Client: A methionine on one of the target's helices lies against both a tryptophan and a proline of my nanobody. The target is the killer suppression protein HigA, from an unclassified Mesorhizobium.

Target sequence: MELAFNRIALRRLCESSIAMEDEFGLDVAKALMALLAELRAADCIDDLPDVDMTPTKGLGQSTSIQVTAGVFLKIQVNHTTPPMDASQAILWGKVSRIKIMDISDER

Starting nanobody: EVQLVESGGGLVQAGGSLRLFCAASGFTVSNYWIAWLRQAPGKRREWVALITTGGNTYYADSVKDRFTISRDNAKNTVSLQMNSLKPEDTAIYFCARVESPFRRLWGQGTQVTVSS

Predicted complex (target, then binder):
Amino acid sequence: MELAFNRIALRRLCESSIAMEDEFGLDVAKALMALLAELRAADCIDDLPDVDMTPTKGLGQSTSIQVTAGVFLKIQVNHTTPPMDASQAILWGKVSRIKIMDISDER
Amino acid sequence: EVQLVESGGGLVQAGGSLRLFCAASGFTVSNYWIAWLRQAPGKRREWVALITTGGNTYYADSVKDRFTISRDNAKNTVSLQMNSLKPEDTAIYFCARVESPFRRLWGQGTQVTVSS
């Protein structure tokens, strides 16, 4: 998928293994590295076999993906015209562009 | 000039052992995450083992307890000890300097072939 970042500081953090390790510790950094690499490589979010998403159907174009216990990657659909079904639920299988909004550390 | 060069690959019978080496030049291996990845014919490249700047190590489930990654700071090398080899371990093995989820410096790779 095409990945964008909500802000420069978040992009710099996600583009550095060392920065992620320093910020979150090694276990979180490894999981976050794997998740971001899988998101980039996948055609859509439904192609990710082990992604634990918070259920977000309907008008919301945002969701959280669990990285590890208490740590979440917040993402948003990044299409000019978001793919939706007749009920205006996001068709995640057709989402090919996302924005990384934040990393929530609730540990 | 920044380079990674893998060596130590070859043909080995199932149940055997090999030790792979990754020699770095132009940078210090202890300042980066260094990984071993492998690519079997017709498959995507998959991660195998990782050593961090602090010397912590991680392994793919398929190789856990059989493979050991280690670092020699004096020689500026990272190695992969592979024990109890199986035919499914047959692949080209690459070492990488892992800078981000999206950016890696790769070596040329070394072939490991495990016969039954």
């Amino acid at each position: 998928m095409e990945l964008a970042f909500n802000r420069i500081a978040l992009r710099r953090l996600c583009e550095s293994s060392i920065a992620m390790e320093d910020e979150f510790g090694l276990d979180v950094a490894k999981a976050l590295m794997a998740l971001l690499a899988e998101l980039r490589a996948a055609d859509c979010i439904d192609d990710l076999p082990d992604v634990d998403m918070t259920p977000t159907k309907g008008l919301g174009q945002s969701t959280s993906i669990q990285v590890t216990a208490g740590v979440f990657l917040k993402i948003q659909v990044n299409h000019t015209t978001p793919p939706m079904d007749a009920s205006q639920a996001i068709l995640w299988g057709k989402v090919s562009r996302i924005k990384i909004m934040d990393i929530s550390d609730e540990r | 000039e920044v380079q990674l060069v893998e060596s130590g690959g070859g043909l080995v019978q199932a149940g055997g052992s090999l030790r792979l080496f990754c020699a770095a030049s132009g940078f210090t291996v202890s300042n980066y995450w260094i990984a071993w990845l492998r690519q079997a014919p017709g498959k995507r490249r998959e991660w195998v083992a990782l050593i961090t700047t602090g010397g912590n190590t991680y392994y793919a489930d398929s190789v856990k307890d059989r493979f050991t990654i280690s670092r020699d700071n004096a020689k500026n090398t990272v190695s992969l000890q592979m024990n109890s080899l199986k035919p499914e371990d047959t692949a080209i093995y690459f070492c990488a300097r892992v800078e981000s989820p999206f950016r890696r410096l790769w070596g040329q790779g070394t072939q490991v072939t495990v016969s039954s």

How do they meet?

Consultant: That methionine is the target's Met33, in a mostly helical site. Numbering sequentially along each chain, without an antibody scheme, the binder's Trp33 in CDR1 meets it from one side and Pro101 in CDR3 from another. CDR2 lies along the target's Ile18, Leu26 and Lys30. All structures and binding outcomes here come from computed models of the interface, not from measurements. Each step modifies the best design so far and is compared with it.

Client: What does the replacement S100D do?

Consultant: Predicted affinity is much lower. The binder's Ser100, in CDR3, rests against the target's Glu15, whereas the variant has no reliable bound model. Aspartate probably brings a negative charge too near that glutamate.

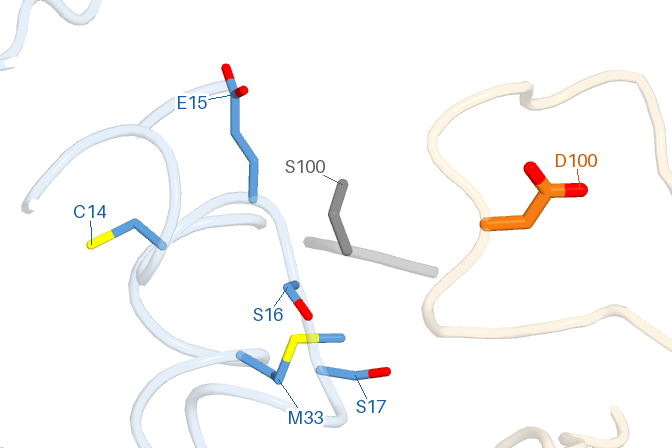
S100D on the earlier pose near target Glu15 and Ser17, with the old side chain gray, the new one orange and target residues blue. Throughout, dashed lines are the polar contacts of just the one model drawn; a bond that most other predictions lack is treated as absent in the text.

Client: And next door, E99F?

Consultant: It scores far below the start. The binder's Glu99 hydrogen-bonds through its backbone to the target's Ser17. Phenylalanine has the same backbone atoms, yet its complex is uncertain, so the bulky ring may disturb the loop that presents them.

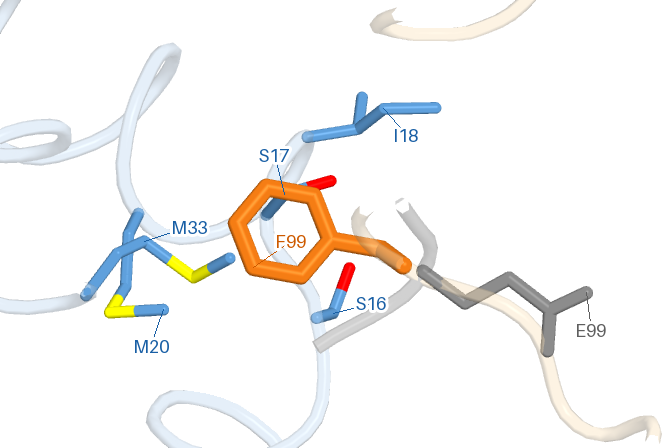
E99F overlaid on the earlier pose, beside target Ser16, Ser17 and Ile18.

Client: How about W33R with R104I?

Consultant: This is expected to be a much weaker binder, with no dependable placement. Trp33 spreads across the target's Ser17, Glu21, Leu26, Ala29, Lys30 and Met33, and hydrogen-bonds to Glu21. The binder's Arg104, in CDR3, only grazes target Ala37. Losing the broad ring is the likelier cause, though the replacements aren't separated.

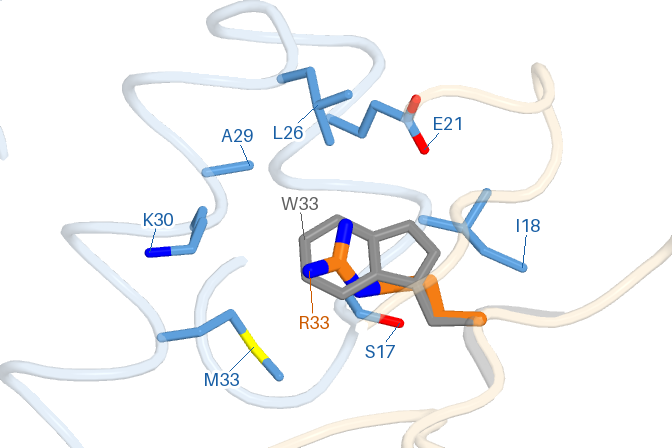
W33R superimposed on the earlier pose, among target Glu21, Leu26, Lys30 and Met33.

Client: What if Y58N accompanies S100D?

Consultant: Computed binding goes down sharply, and the pose is unresolved. The CDR2 ring of Tyr58 lies against the target's Lys30, and asparagine offers less surface. But S100D alone is already very damaging, so this says little about position 58.

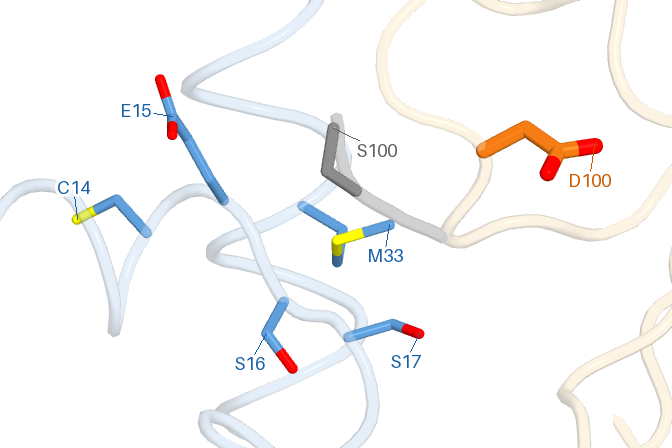
S100D from this pair, placed on the earlier pose near target Glu15 and Ser17.

Client: Take T52M and Y58W, both in CDR2.

Consultant: The pair is inferior by the score. Methionine settles against the target's Glu21 and Leu26, which Thr52 merely skims, and tryptophan keeps the tyrosine's contact with Lys30. The contacts don't explain the decline, but they show that touching more of the target need not help.

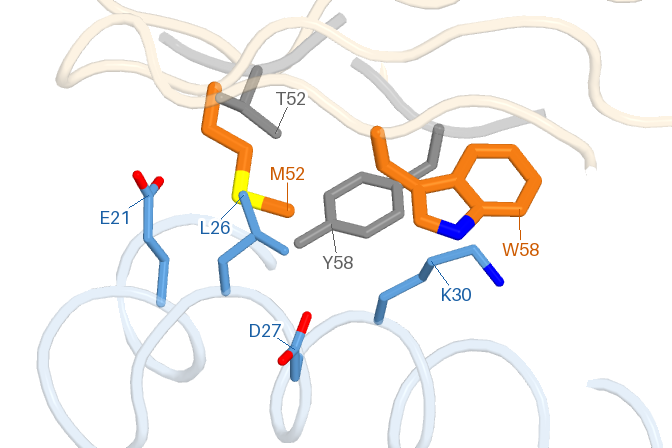
Y58W and T52M with target Glu21, Leu26, Asp27 and Lys30.

Client: What about T53E?

Consultant: It falls far below the best design so far in score. The binder's Thr53 leans on the target's Ile18, while the variant cannot be placed with confidence. A carboxylate plausibly suits neither that hydrophobic side chain nor the nearby Glu21.

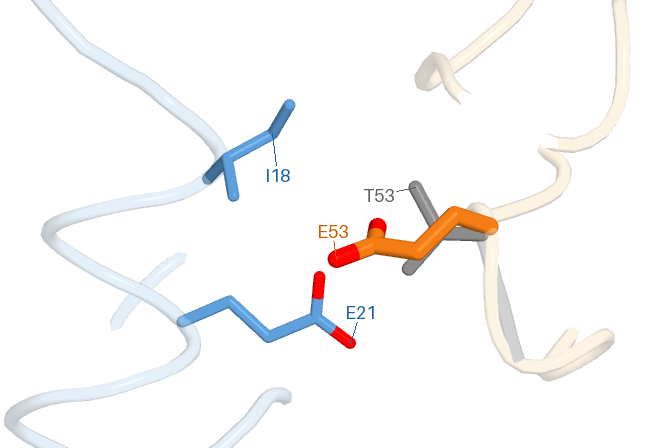
T53E drawn on the earlier pose, next to target Ile18 and Glu21.

Client: And Y58R together with S100I?

Consultant: Predicted affinity is far lower, and no trustworthy complex emerges. Arginine would put a positive charge where Tyr58 meets the target's Lys30, and branched isoleucine could crowd the spot where Ser100 meets Glu15. Either or both may be responsible.

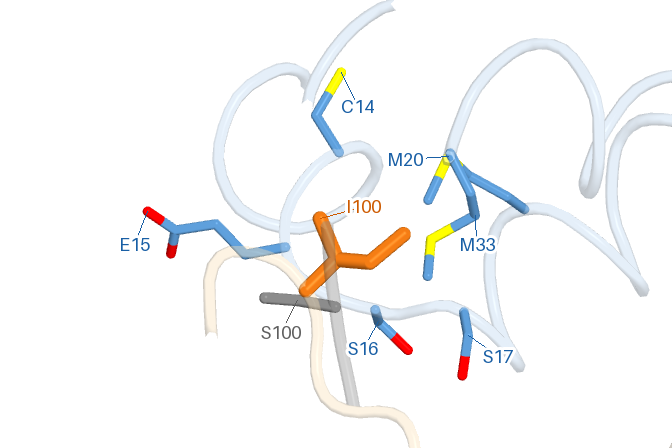
S100I set on the earlier pose, near target Cys14, Glu15 and Ser17.

Client: How does E99D fare?

Consultant: Computed binding goes up, and E99D is carried forward. Aspartate retains the backbone hydrogen bonds to the target's Ser17, and the binder's Leu50 now reaches Lys30. With the charge unchanged, the shorter side chain may let the loop sit more comfortably, which would also fit the poor showing of phenylalanine.

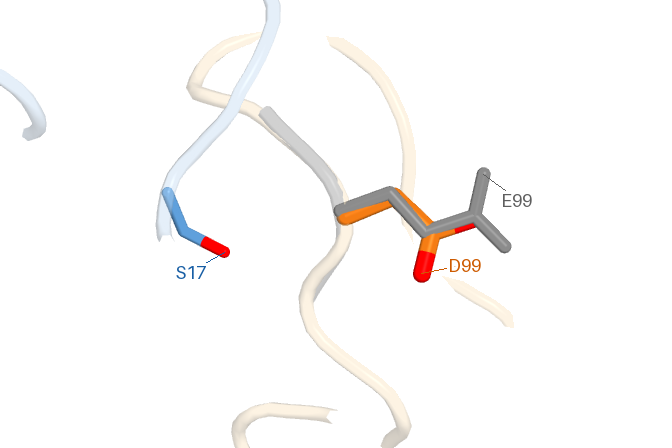
E99D beside the target's Ser17.

Client: What does T57I do on that background?

Consultant: It is expected to be a stronger binder, so it stays too. At this CDR2 position, threonine and isoleucine alike only brush the target's Leu26. The contacts don't account for the gain, and an effect on the loop's shape is only a possibility.

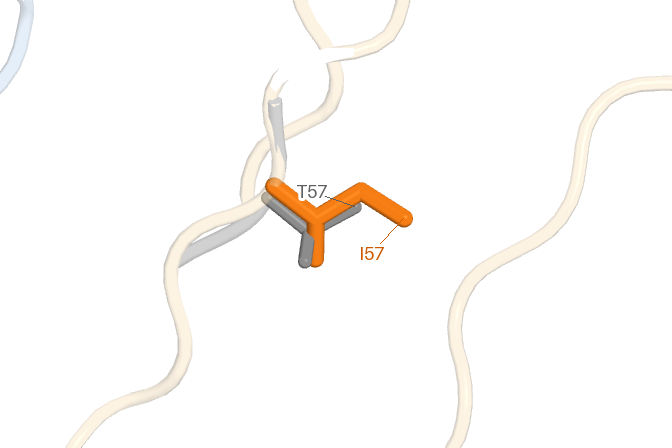
T57I, with no target residue close enough to be drawn.

Client: Then V98K with R104S?

Consultant: This is superior by the score, and both replacements join the best design so far. Lys98 keeps the backbone hydrogen bond that valine makes to the target's Ser17, and neither residue at 104 has a lasting target contact. Against target Lys30, the binder's framework Trp47 regains contact as Leu50 loses it. Nothing there clearly explains the gain or assigns it to one CDR3 replacement.

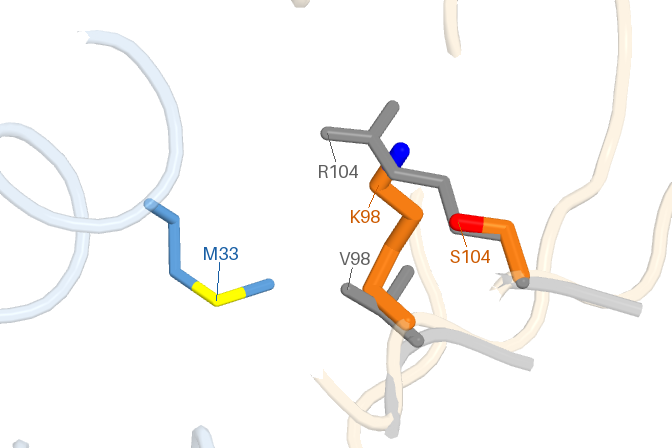
V98K and R104S, shown with the target's Met33.

Client: What happens with F102R?

Consultant: Computed binding drops steeply. The binder's Phe102 nestles among the target's Leu3 and Phe5, on a strand, and Glu15, Leu36 and Arg40, on helices. With arginine the docking is uncertain. A flexible, charged chain seems a poor substitute for a ring in this largely hydrophobic spot, especially beside Arg40.

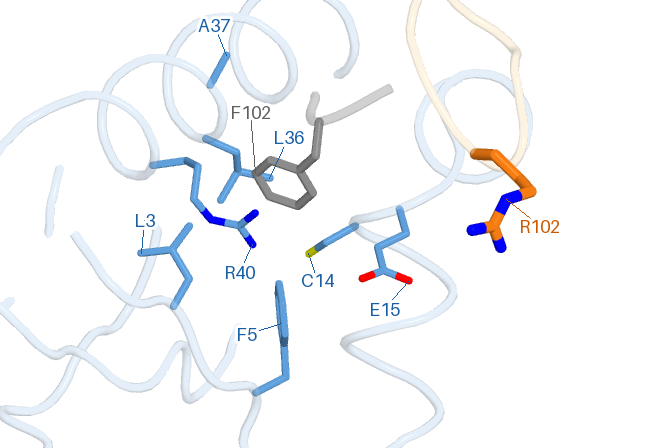
F102R overlaid on the earlier pose, among target Leu3, Phe5, Leu36 and Arg40.

Client: And I57V?

Consultant: It scores far below the isoleucine version. Valine loses the faint touch on the target's Leu26, which the binder's Asn56 now contacts. Meanwhile, the hydrogen bonds that Thr52 and Asn56 make to target Glu21 in the best design so far disappear, as does Thr52's packing there. Position 57 thus appears to act indirectly, by positioning CDR2.

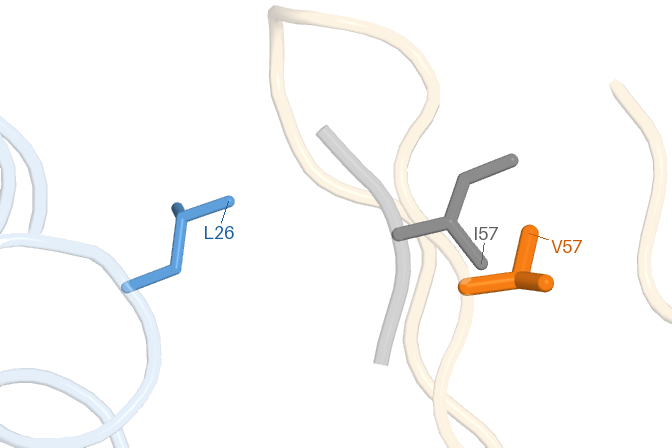
I57V near the target's Leu26.

Client: What about F102L?

Consultant: A much weaker binder is expected. Leucine is hydrophobic, yet no convincing pose replaces the one in which Phe102 spans the target's Leu3, Phe5 and Leu36. This suggests that the ring's size and flat shape matter as well.

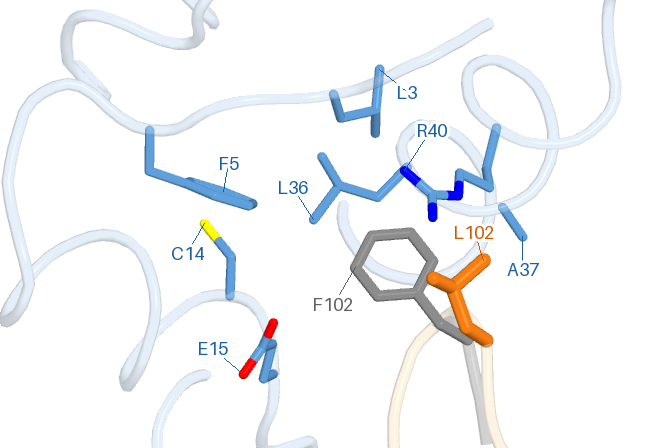
F102L with target Leu3, Phe5, Glu15, Leu36 and Arg40.

Client: How does P101Y come out?

Consultant: Predicted affinity is much lower. The binder's Pro101 tucks against the target's Met20, Met33, Leu36 and Ala37, but the tyrosine variant has no reliable placement. Tyrosine is probably too large for this hydrophobic hollow, and it gives up proline's backbone constraint.

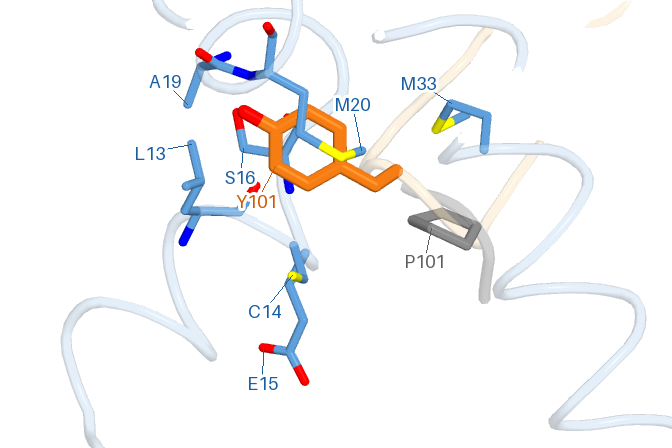
P101Y superimposed on the earlier pose, near target Cys14, Met20 and Met33.

Client: And P101I?

Consultant: It is far inferior by the score, again with an unsettled complex. Isoleucine matches the chemistry of the target's methionines and Leu36, so hydrophobicity looks insufficient. Proline's compact ring and the bend it holds in CDR3 are likely what both substitutes lack.

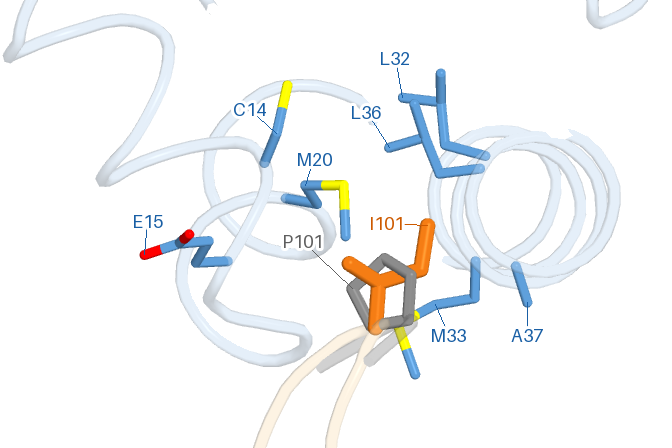
P101I placed on the earlier pose, among target Met20, Met33, Leu36 and Ala37.

Client: What do L50W and Y58R do together?

Consultant: Computed binding goes down a long way, leaving no credible pose. Leu50, in CDR2, only skirts the target's Leu26, and tryptophan may not fit there. Arginine again replaces the ring against target Lys30. Repulsion would fit both Y58R variants, but that replacement never appears alone.

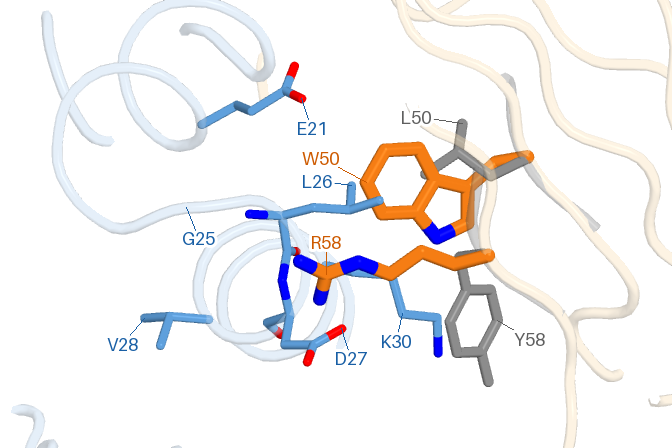
Y58R and L50W drawn on the earlier pose, near target Leu26, Asp27 and Lys30.

Client: How about F102D?

Consultant: The variant scores far below the best design so far, and its binding mode is undetermined. Aspartate could in principle pair with the target's Arg40, but it abandons the ring's contact with Leu3, Phe5 and Leu36 and brings charge near Glu15. As with arginine and leucine, the missing aromatic ring is the likely problem.

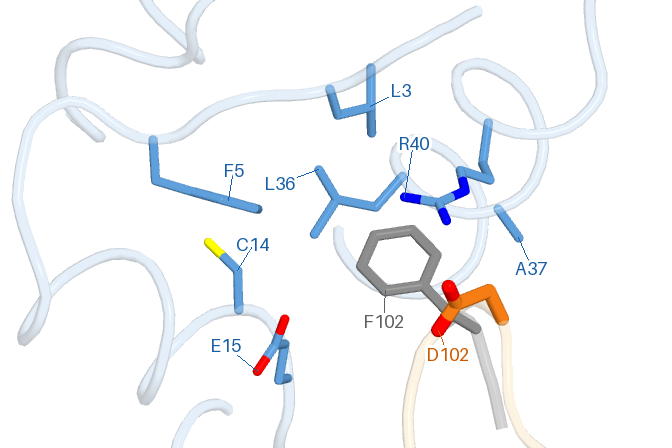
F102D with target Leu3, Phe5, Glu15, Leu36 and Arg40.

Client: And L50F paired with I57V?

Consultant: Predicted affinity is far lower. Phe50 reaches the target's Lys30, where leucine just grazes Leu26. However, Val57 has no steady contact, and the hydrogen bonds from the binder's Thr52 and Asn56 to target Glu21 vanish again. I57V alone does that too, so phenylalanine offers no rescue but may not be at fault.

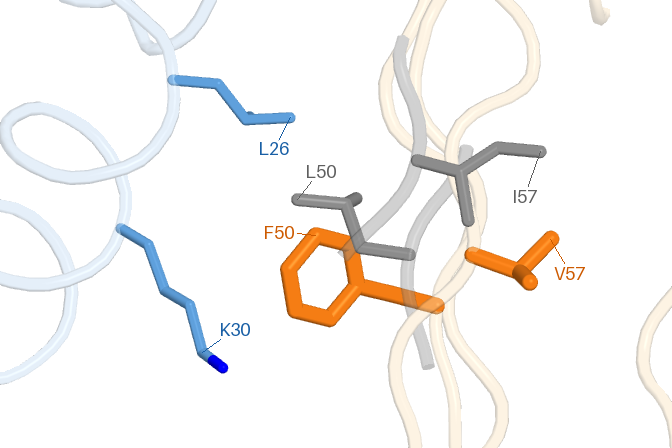
L50F and I57V with target Leu26 and Lys30.

Client: What does W33Q do?

Consultant: It is expected to be a far weaker binder, and the modelled pose is unreliable. Glutamine could still donate a hydrogen bond to the target's Glu21, but it cannot cover Leu26, Ala29, Lys30 and Met33 as tryptophan does. This replacement stands alone, which supports the earlier suspicion that the ring matters.

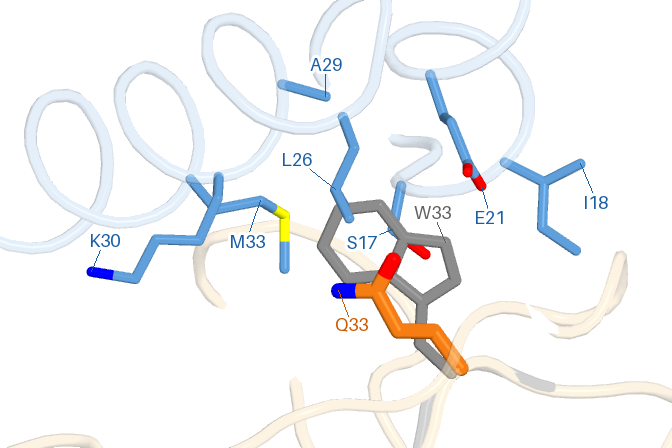
W33Q set on the earlier pose, among target Glu21, Leu26, Lys30 and Met33.

Client: Which design is best overall?

Consultant: The one carrying T57I, V98K, E99D and R104S. Its predicted affinity is far higher than the start's, and its interface is confidently modelled.

Final nanobody: EVQLVESGGGLVQAGGSLRLFCAASGFTVSNYWIAWLRQAPGKRREWVALITTGGNIYYADSVKDRFTISRDNAKNTVSLQMNSLKPEDTAIYFCARKDSPFRSLWGQGTQVTVSS

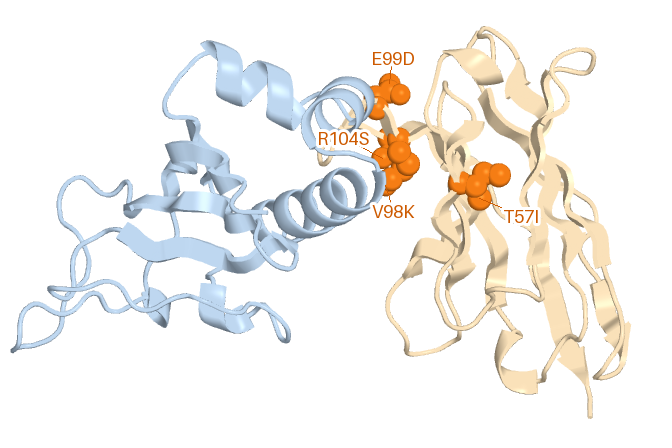
The final complex, with the target pale blue, the binder pale orange and the side chains that differ from the start as orange spheres.

Client: So what does this target want from a binder?

Consultant: The predictions favor keeping the binder's Trp33 across the helical surface from Ser17 to Met33, compact Pro101 against Met20, Met33, Leu36 and Ala37, and aromatic Phe102 against Leu3, Phe5, Leu36 and Arg40. Every replacement tried at those binder positions scores far lower.

The computed gains come from around that core. Binder positions 98 and 99 hold the target's Ser17 through their backbones, with short aspartate preferred at 99. Lys98 and Ser104 are supported only as a pair. Isoleucine is favored at 57, apparently helping the small polar Thr52 and Asn56 bond to target Glu21. Trp47 and Tyr58 provide rings against target Lys30, though the evidence for needing them is weaker.

The predictions argue against acidic side chains at binder positions 53 and 100, near the target's Glu21 and Glu15, where small, neutral threonine and serine serve better. They also disfavor a bulky ring at 99, valine at 57 and, less certainly, arginine facing the target's Lys30.